The target is the NitT/TauT family transport system ATP-binding protein from Bacillaceae.

Target sequence: MSALVQLENVAFNYTPDSPILNNINFEIENNTFVTILGPSGCGKSTLLNLIAGFIPTSNGSIKVDEKHVKAPSEERGFVFQDLALFPWLSVYKNVEFGLKMQNIPKEKRDQKVKEMIELVGLSSYSNFPISSLSGGMKQRVALARTLATEPNILLLDEPFSALDAQTRDVLQEELLALHQKLSMTTMLVTHSIDEAIYLSDTIILLSKNGTIKEIVQIDIDKPRDRTSSSYNDYQKKLYEFLRNERQQS

Starting minibinder sequence: REREERERRRERREEKRRRLFDKFEELFDSNGGPSRKDLYRLYLAFLAEIARSFSREERRRRR

Structure prediction before any mutation:
């Protein structure tokens, strides 16, 4: 069985003298949680956008589910850092909109929207305007909207960065529960060591110069205990990685 | 007074996003609509533009 995501010799630059990513090679298996961890400005979001198909590679190729990535697709769900919700629309209408863009008949749309809103715990808020929701609730709407089209892989761009610590912890646990319940494949970009260790089967360490420094497997049983010695050992390793990257100017 | 300025900025951003949304909806409704793949791709590109537009506006106003 081939990997779900395959990057071969991927490079990206906006101009020839300003490379962002260089010679990126890795694979992602089905049903894994993968994070990209690296310092600010190292190209984490760029790499995610390339996999999504929002921007083209400058060299190399990307395949998802054996198909070359050439454009955005419903098969690759994307949760933006600025969620991109429509504040004048209700929760229901925000989740529904992508299904309308797929010309899904009303009756099937209504069934799917109801299921997704329920899945993220917002059944009581279906008719609420987005502007009345907390940041955490908005995150759940964005997840429901994205999952409604049943993507093969879920891509998340720093999804917890604007949230307070307690809300972040709750949503991380919920994302993991969804990942397991739906047998998802998930890729997440973060600069947070805790998020990477808590969520991931695999962590891709992206260096400041846009190359992969290391690919780390997290061998800790779930649910993960943040106070365990194993967890702390990974924290030390990743902290040293990020510290060394800041010093390489 | 700062609260009032913040509310005005939020209202202008929401109005801008609304106008973009209305233009996008017109594309959806016109000529029997584009094919399913094309329309969904346009929708995804539109979401990306919405996500980015706030950040660009913020930088220009800080100058």
């Amino acid at each position: 069985m081939s990997a779900l995501v395959q990057l071969e010799n991927v490079a990206f630059n906006y101009t020839p003298d300003s490379p962002i990513l260089n010679n990126i090679n890795f694979e992602i298996e089905n049903n894994t949680f993968v994070t990209i961890l690296g310092p600010s400005g190292c190209g984490k979001s760029t790499l995610l956008n390339l996999i999504a198909g929002f921007i083209p590679t400058s060299n190399g190729s990307i395949k998802v589910d054996e198909k070359h990535v050439k454009a955005p697709s419903e098969e690759r769900g994307f949760v933006f850092q600025d969620l991109a919700l429509f504040p004048w629309l209700s929760v229901y209408k925000n989740v529904e909109f992508g299904l309308k863009m797929q010309n899904i008949p009303k009756e099937k749309r209504d069934q799917k929207v109801k299921e997704m809103i329920e899945l993220v715990g917002l059944s009581s808020y279906s008719n609420f305007p987005i502007s009345s929701l907390s940041g955490g609730m908005k995150q759940r709407v964005a997840l429901a909207r994205t999952l409604a089209t049943e993507p093969n892989i879920l891509l998340l761009d720093e999804p917890f960065s604007a949230l307070d610590a307690q809300t972040r912890d709750v949503l991380q646990e919920e994302l993991l529960a969804l990942h397991q319940k739906l047998s998802m494949t998930t890729m997440l970009v973060t600069h947070s060591i805790d998020e990477a260790i808590y969520l991931s089967d695999t962590i891709i360490l992206l260096s400041k110069n846009g190359t992969i420094k290391e690919i780390v497997q997290i061998d800790i049983d779930k649910p993960r205990d943040r106070t365990s010695s194993s967890y702390n050992d990974y924290q030390k390793k990743l902290y040293e990685f990020l510290r060394n990257e800041r010093q390489q100017s | 007074r700062e609260r009032e300025e913040r509310e005005r900025r939020r209202e202008r951003r929401e109005e801008k996003r609304r106008r973009l949304f209305d233009k996008f909806e017109e594309l959806f409704d016109s000529n029997g609509g584009p094919s399913r793949k094309d329309l969904y791709r346009l929708y995804l590109a539109f979401l990306a533009e919405i996500a980015r537009s706030f950040s660009r506006e913020e930088r220009r106003r800080r100058r």

All structures here are modeled, and the effects on binding are computed estimates that no experiment has tested.

## Variant 1

Upon p.Glu14Asp + p.Leu44Glu + p.Leu47Met, the complex is predicted to form less readily than with the starting design. Originally, binder Glu14 on helix 1 touches target Pro87. On helix 2, Leu44 rests against target Pro72 and Ser73, and Leu47 sits among target Phe80, Ala84, Phe86 and Arg145. The variant cannot be placed reliably, so its contacts are unknown. A charge at 44 or a more flexible chain at 47 may disturb the packing.

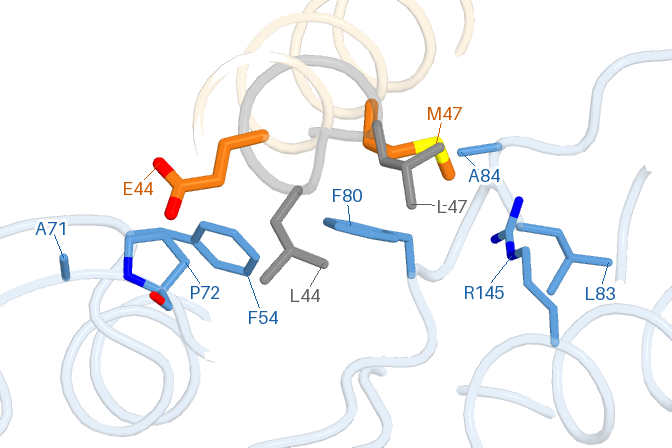
Changes p.Leu44Glu + p.Leu47Met laid onto the earlier pose, with old side chains gray, new ones orange, and target residues including Pro72 and Phe80 blue. Dashes in these pictures mark polar contacts in a single prediction; the discussion ignores those that don't recur across predictions.

## Variant 2

If p.Glu25Ser + p.Arg36His + p.Leu47Pro is tested, it is expected to trail the starting design. Binder Glu25 only grazes target Phe97, as Arg36 does target Met101 to Asn103, whereas Leu47 is well embedded. No dependable pose emerges. Proline is the natural suspect, since it removes leucine's reach and tends to break helices, but its effect is not isolated.

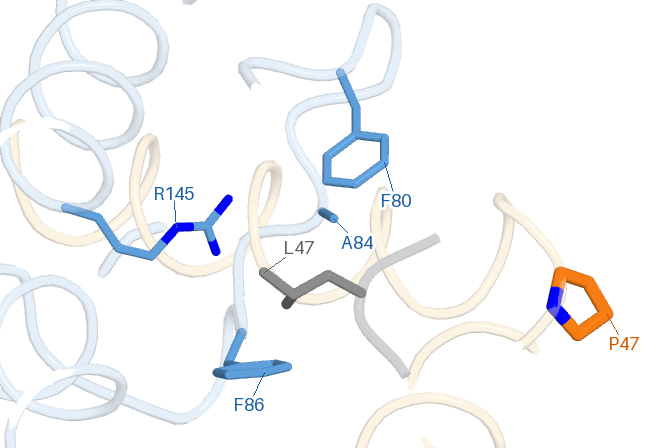
Change p.Leu47Pro laid onto the earlier pose, beside target Phe80, Ala84, Phe86 and Arg145.

## Variant 3

The binder bearing p.Glu14Asp + p.Tyr43His + p.Ala51Leu is predicted to underperform the starting design. On helix 2, Tyr43 covers target Phe97, Gly98 and Met101, and Ala51 meets target Phe80. Histidine may be too polar for the first site, or leucine too bulky for the second, though the variant's placement is too uncertain to tell.

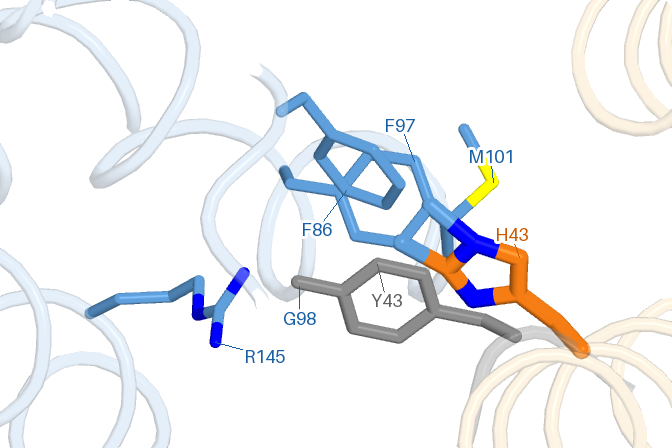
Change p.Tyr43His near target Phe86, Phe97 and Met101.

## Variant 4

With p.Leu39Arg + p.Tyr40Phe + p.Ala45Arg, predicted affinity rises, making this the best design so far. Binder Ala45 has no lasting contact, but arginine there reaches target Pro72 and hydrogen-bonds to the backbone of target Phe54. Binder Phe40 keeps tyrosine's contacts with target Glu74, Gly98, Met101, Gln102 and Thr149 and adds Ser73, so the hydroxyl seems dispensable. Binder position 39 loosens its contact with target Met101. The new backbone bond plausibly helps, although the credit belongs to the set.

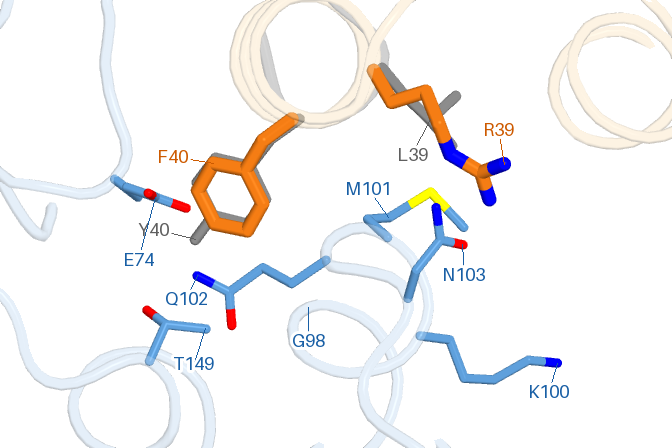
Changes p.Leu39Arg + p.Tyr40Phe near target Glu74, Met101 and Gln102.

## Variant 5

Upon p.Phe54Ile, the complex is expected to form more readily, and the change is kept. Binder position 54, late in helix 2, lies against target Asp82 with either side chain, while binder Arg17 loses its salt bridge to that aspartate. The gain belongs to this single change, but the contacts do not explain it.

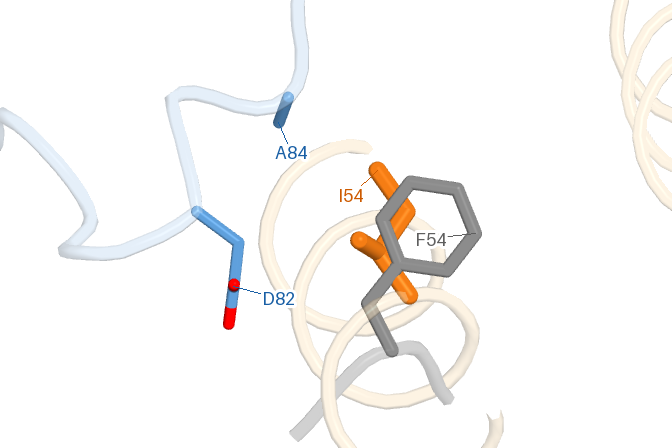
Binder change p.Phe54Ile beside target Asp82 and Ala84.

## Variant 6

If p.Leu44Gln is tested, it is predicted to come out about level with the best design so far. Glutamine retains leucine's contacts with target Phe54 and Pro72, gives up Ser73, and hydrogen-bonds to the backbone of target Arg76. Binder Arg39 and Phe40 both leave target Met101, with Arg39 turning to target Lys100 and Asn103. Gains and losses may cancel, and leucine stays.

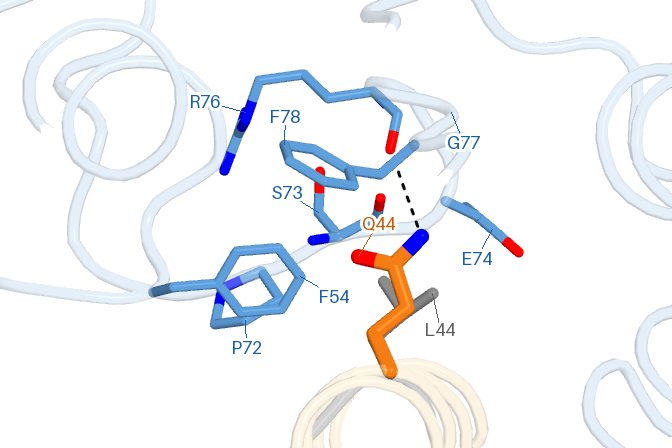
Change p.Leu44Gln among target Phe54, Pro72, Ser73 and Arg76.

## Variant 7

The binder bearing p.Phe21Gln + p.Phe46Tyr + p.Leu47Ile is predicted to fall far short of the best design so far. Phe21 on helix 1 normally nestles among target Phe86, Trp88, Leu89 and Phe97, and binder Phe46 and Leu47 also touch Phe86. The variant finds no convincing pose. Glutamine probably suits this hydrophobic cluster poorly, and an added hydroxyl at 46 or branching near the backbone at 47 could compound the damage.

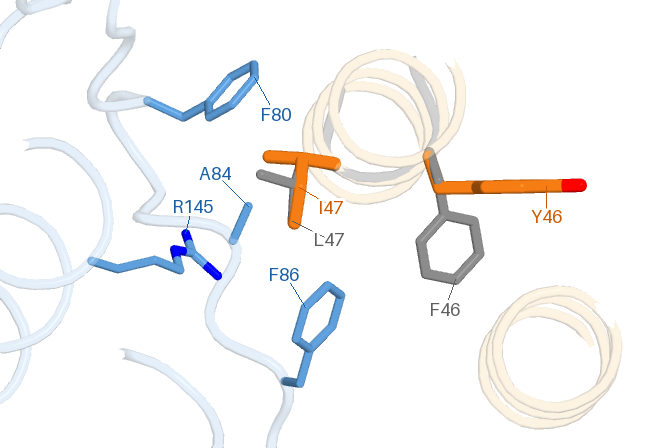
Changes p.Phe46Tyr + p.Leu47Ile near target Phe80, Ala84 and Phe86.

## Variant 8

With p.Arg36Tyr + p.Arg39Met + p.Ser55His, computed affinity falls sharply. In the best design so far, binder Arg36 forms a salt bridge with target Glu74 and touches Gln102, binder Arg39 leans on target Met101, and binder Ser55 brushes target Asp82. The new contacts cannot be read reliably, but tyrosine cannot supply that salt bridge, which may account for part of the loss.

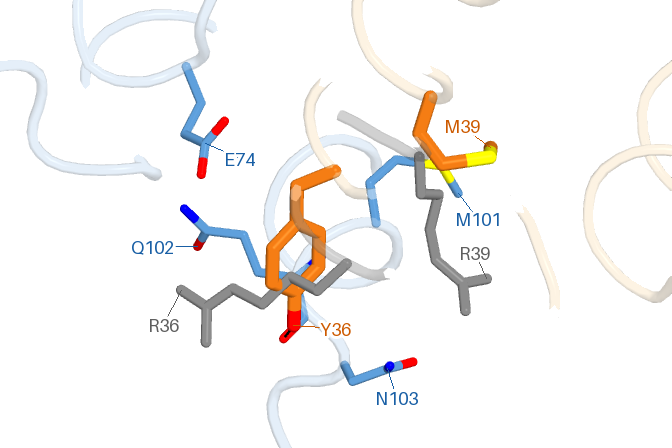
Changes p.Arg36Tyr + p.Arg39Met near target Glu74, Met101 and Gln102.

## Variant 9

Upon p.Arg39Glu + p.Phe40Leu + p.Ile50Ser, the complex is predicted to form much less readily. The changes reverse a charge beside target Met101, remove the broadly engaged ring of binder Phe40, and put a small polar group where binder Ile50 meets target Ala84. Any of these could hurt, and there is no trustworthy pose to help separate them.

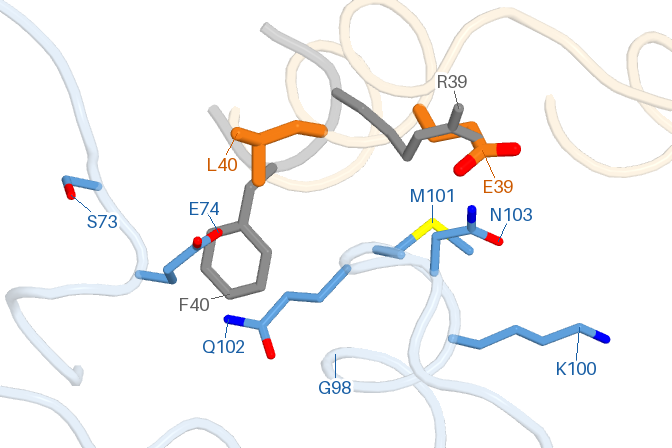
Changes p.Arg39Glu + p.Phe40Leu near target Glu74, Gly98 and Met101.

## Variant 10

If p.Arg18Lys + p.Arg41Ser + p.Ser55His is tested, it is expected to come out ahead, so it becomes the best design so far. Binder Lys18 lies on target Trp88 just as arginine does. Binder Ser41 gives up target Ala71 but stays against Pro72 and hydrogen-bonds to its backbone. Binder His55 reaches further than serine, packing against and hydrogen-bonding to target Asp82. Binder Glu25 also settles onto target Phe97.

The new hydrogen bonds may drive the gain. Since His55 is accommodated here, the loss in variant 8 more likely stems from replacing Arg36, Arg39 or both.

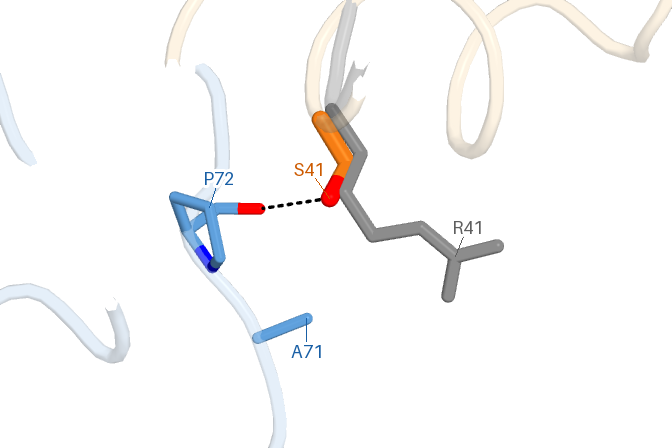
Change p.Arg41Ser beside target Ala71 and Pro72.

## Variant 11

The binder bearing p.Leu44Gln, now in this newer background, is predicted to perform much like the best design so far. Glutamine again exchanges target Ser73 for a bond to the Arg76 backbone, but binder Ser41 loses its bond to target Pro72. The trade appears even, and the change is not adopted.

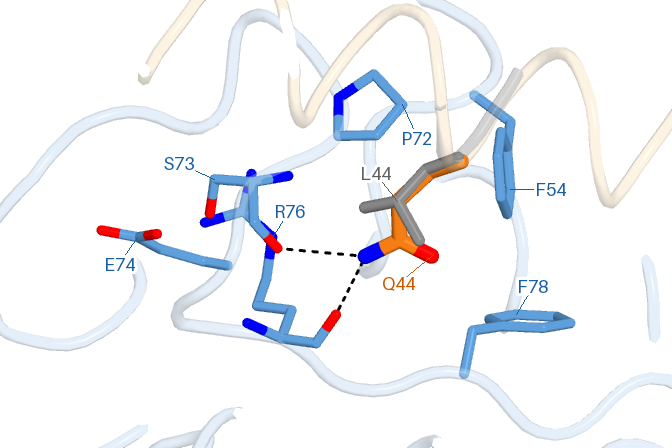
Change p.Leu44Gln near target Phe54, Pro72 and Arg76.

## Variant 12

With p.Arg39Tyr + p.Leu44Ile + p.Ala45Arg's arginine replaced through p.Arg45Pro, predicted affinity drops steeply. Beforehand, binder Arg39 hydrogen-bonds to target Asn103 and the Met101 backbone, while binder Leu44 and Arg45 engage target Phe54 and Pro72. The variant has no settled placement. Proline cannot make arginine's bond to the Phe54 backbone and probably distorts the middle of helix 2, though the other changes may contribute.

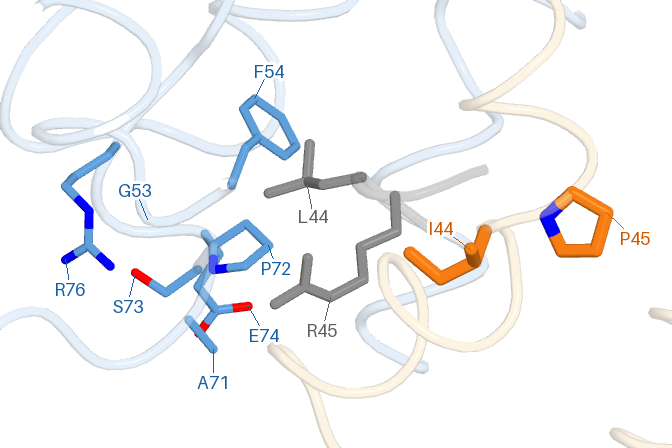
Changes p.Leu44Ile + p.Arg45Pro laid onto the earlier pose, near target Phe54, Pro72 and Ser73.

## Variant 13

Upon p.Leu44Gln + p.Phe46Leu + p.Ser53Gln, the complex is predicted to form more readily, and all three changes carry forward. Binder Gln44 again bonds to the target Arg76 backbone, Leu46 preserves the contact with target Phe86, and binder position 53 has no stable contact before or after. Binder Tyr43 and Ile50 now also reach Phe86, while binder Phe28 leaves target Met101.

Because Gln44 alone is about neutral, the gain seems to need at least one of its companions. Perhaps the smaller Leu46 lets its neighbors close around Phe86.

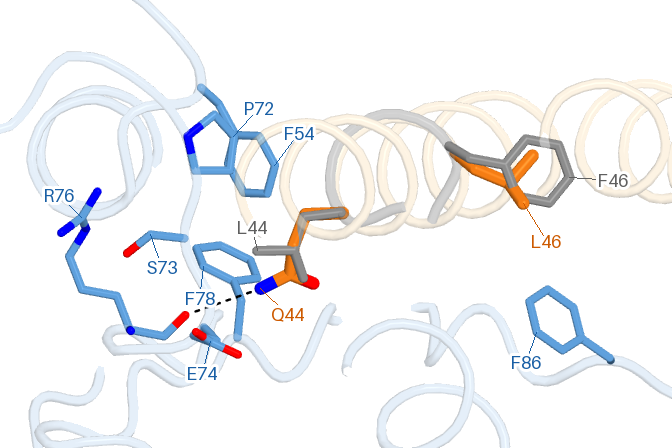
Changes p.Leu44Gln + p.Phe46Leu with target Phe54, Pro72, Arg76 and Phe86.

## Variant 14

If p.Arg3Glu + p.Leu20Met + p.Ala48Leu is tested, it is expected to roughly match the best design so far. Positions 3 and 20 on helix 1 make no persistent target contact in either form. Binder Leu48 touches target Phe54 and Phe80, as alanine does. Binder Arg45 gains a bond to the target Gly53 backbone, possibly offset by binder Ser41 losing its bond to Pro72. None of the changes is kept.

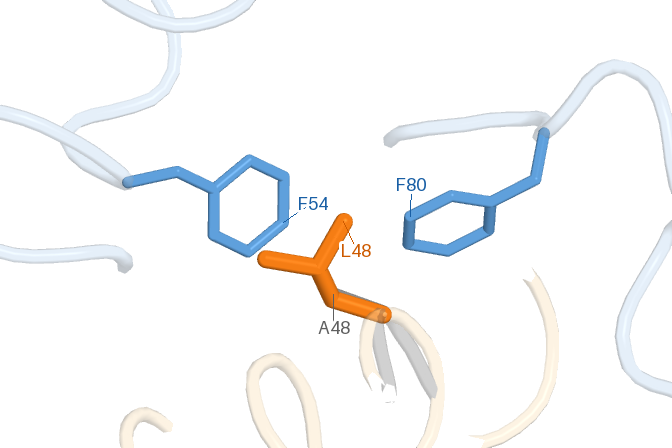
Change p.Ala48Leu beside target Phe54 and Phe80.

## Variant 15

The binder bearing p.Ala48Leu alone is predicted to perform about like the best design so far. Leucine meets the same target rings, the same backbone bonds are exchanged, and binder Phe28 regains target Met101. The site apparently has room for extra bulk without rewarding it, so alanine remains.

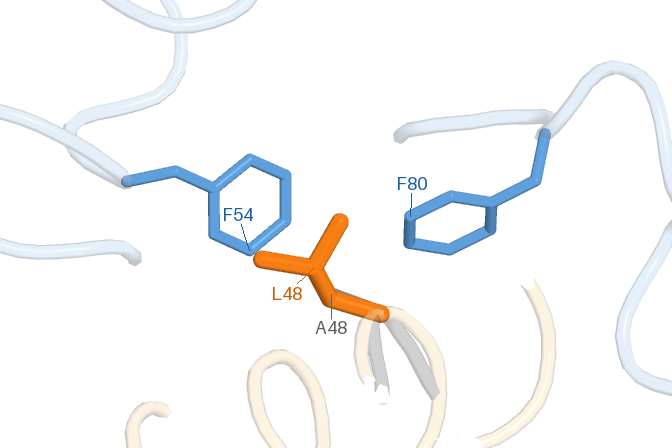
The single change p.Ala48Leu with target Phe54 and Phe80.

## The design and its interface

Variant 13 is the best overall, combining its changes with those of variants 4, 5 and 10. It is predicted to bind far better than the starting design, and its interface is modeled with confidence.

Final sequence: REREERERRRERREEKRKRLFDKFEELFDSNGGPSRKDRFSLYQRLLAEIARQIHREERRRRR

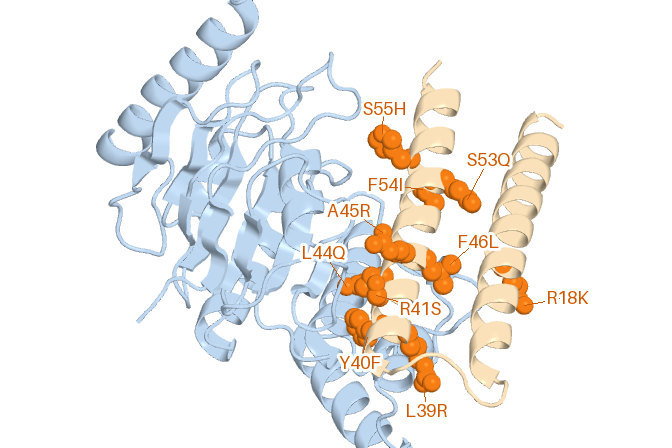
The final complex, with the target pale blue, the binder pale orange, and side chains that differ from the start as orange spheres.

The predictions favor a hydrophobic center. Binder Phe21 and Tyr43 present aromatic rings to the target surface around Phe86 and Phe97, and binder Phe40 sits between target Glu74 and Met101. Aliphatic side chains at binder positions 46, 47 and 50 surround target Phe86, while alanines at 48 and 51 suffice against target Phe80.

Around this center, they favor polar groups with a partner in reach. Binder Arg36 pairs with target Glu74, Arg39 with target Asn103, and His55 with target Asp82, beside which isoleucine is preferred to phenylalanine at binder position 54. Binder Ser41, Gln44 and Arg45 bond to the target's backbone, although an added bond may bring nothing when another contact is lost.

The predictions argue against proline within helix 2, polar replacements at 21, 43 or 50, and giving up Arg36, Arg39, Phe40 or Leu47. These cautions come from combined changes, so each remains an inference.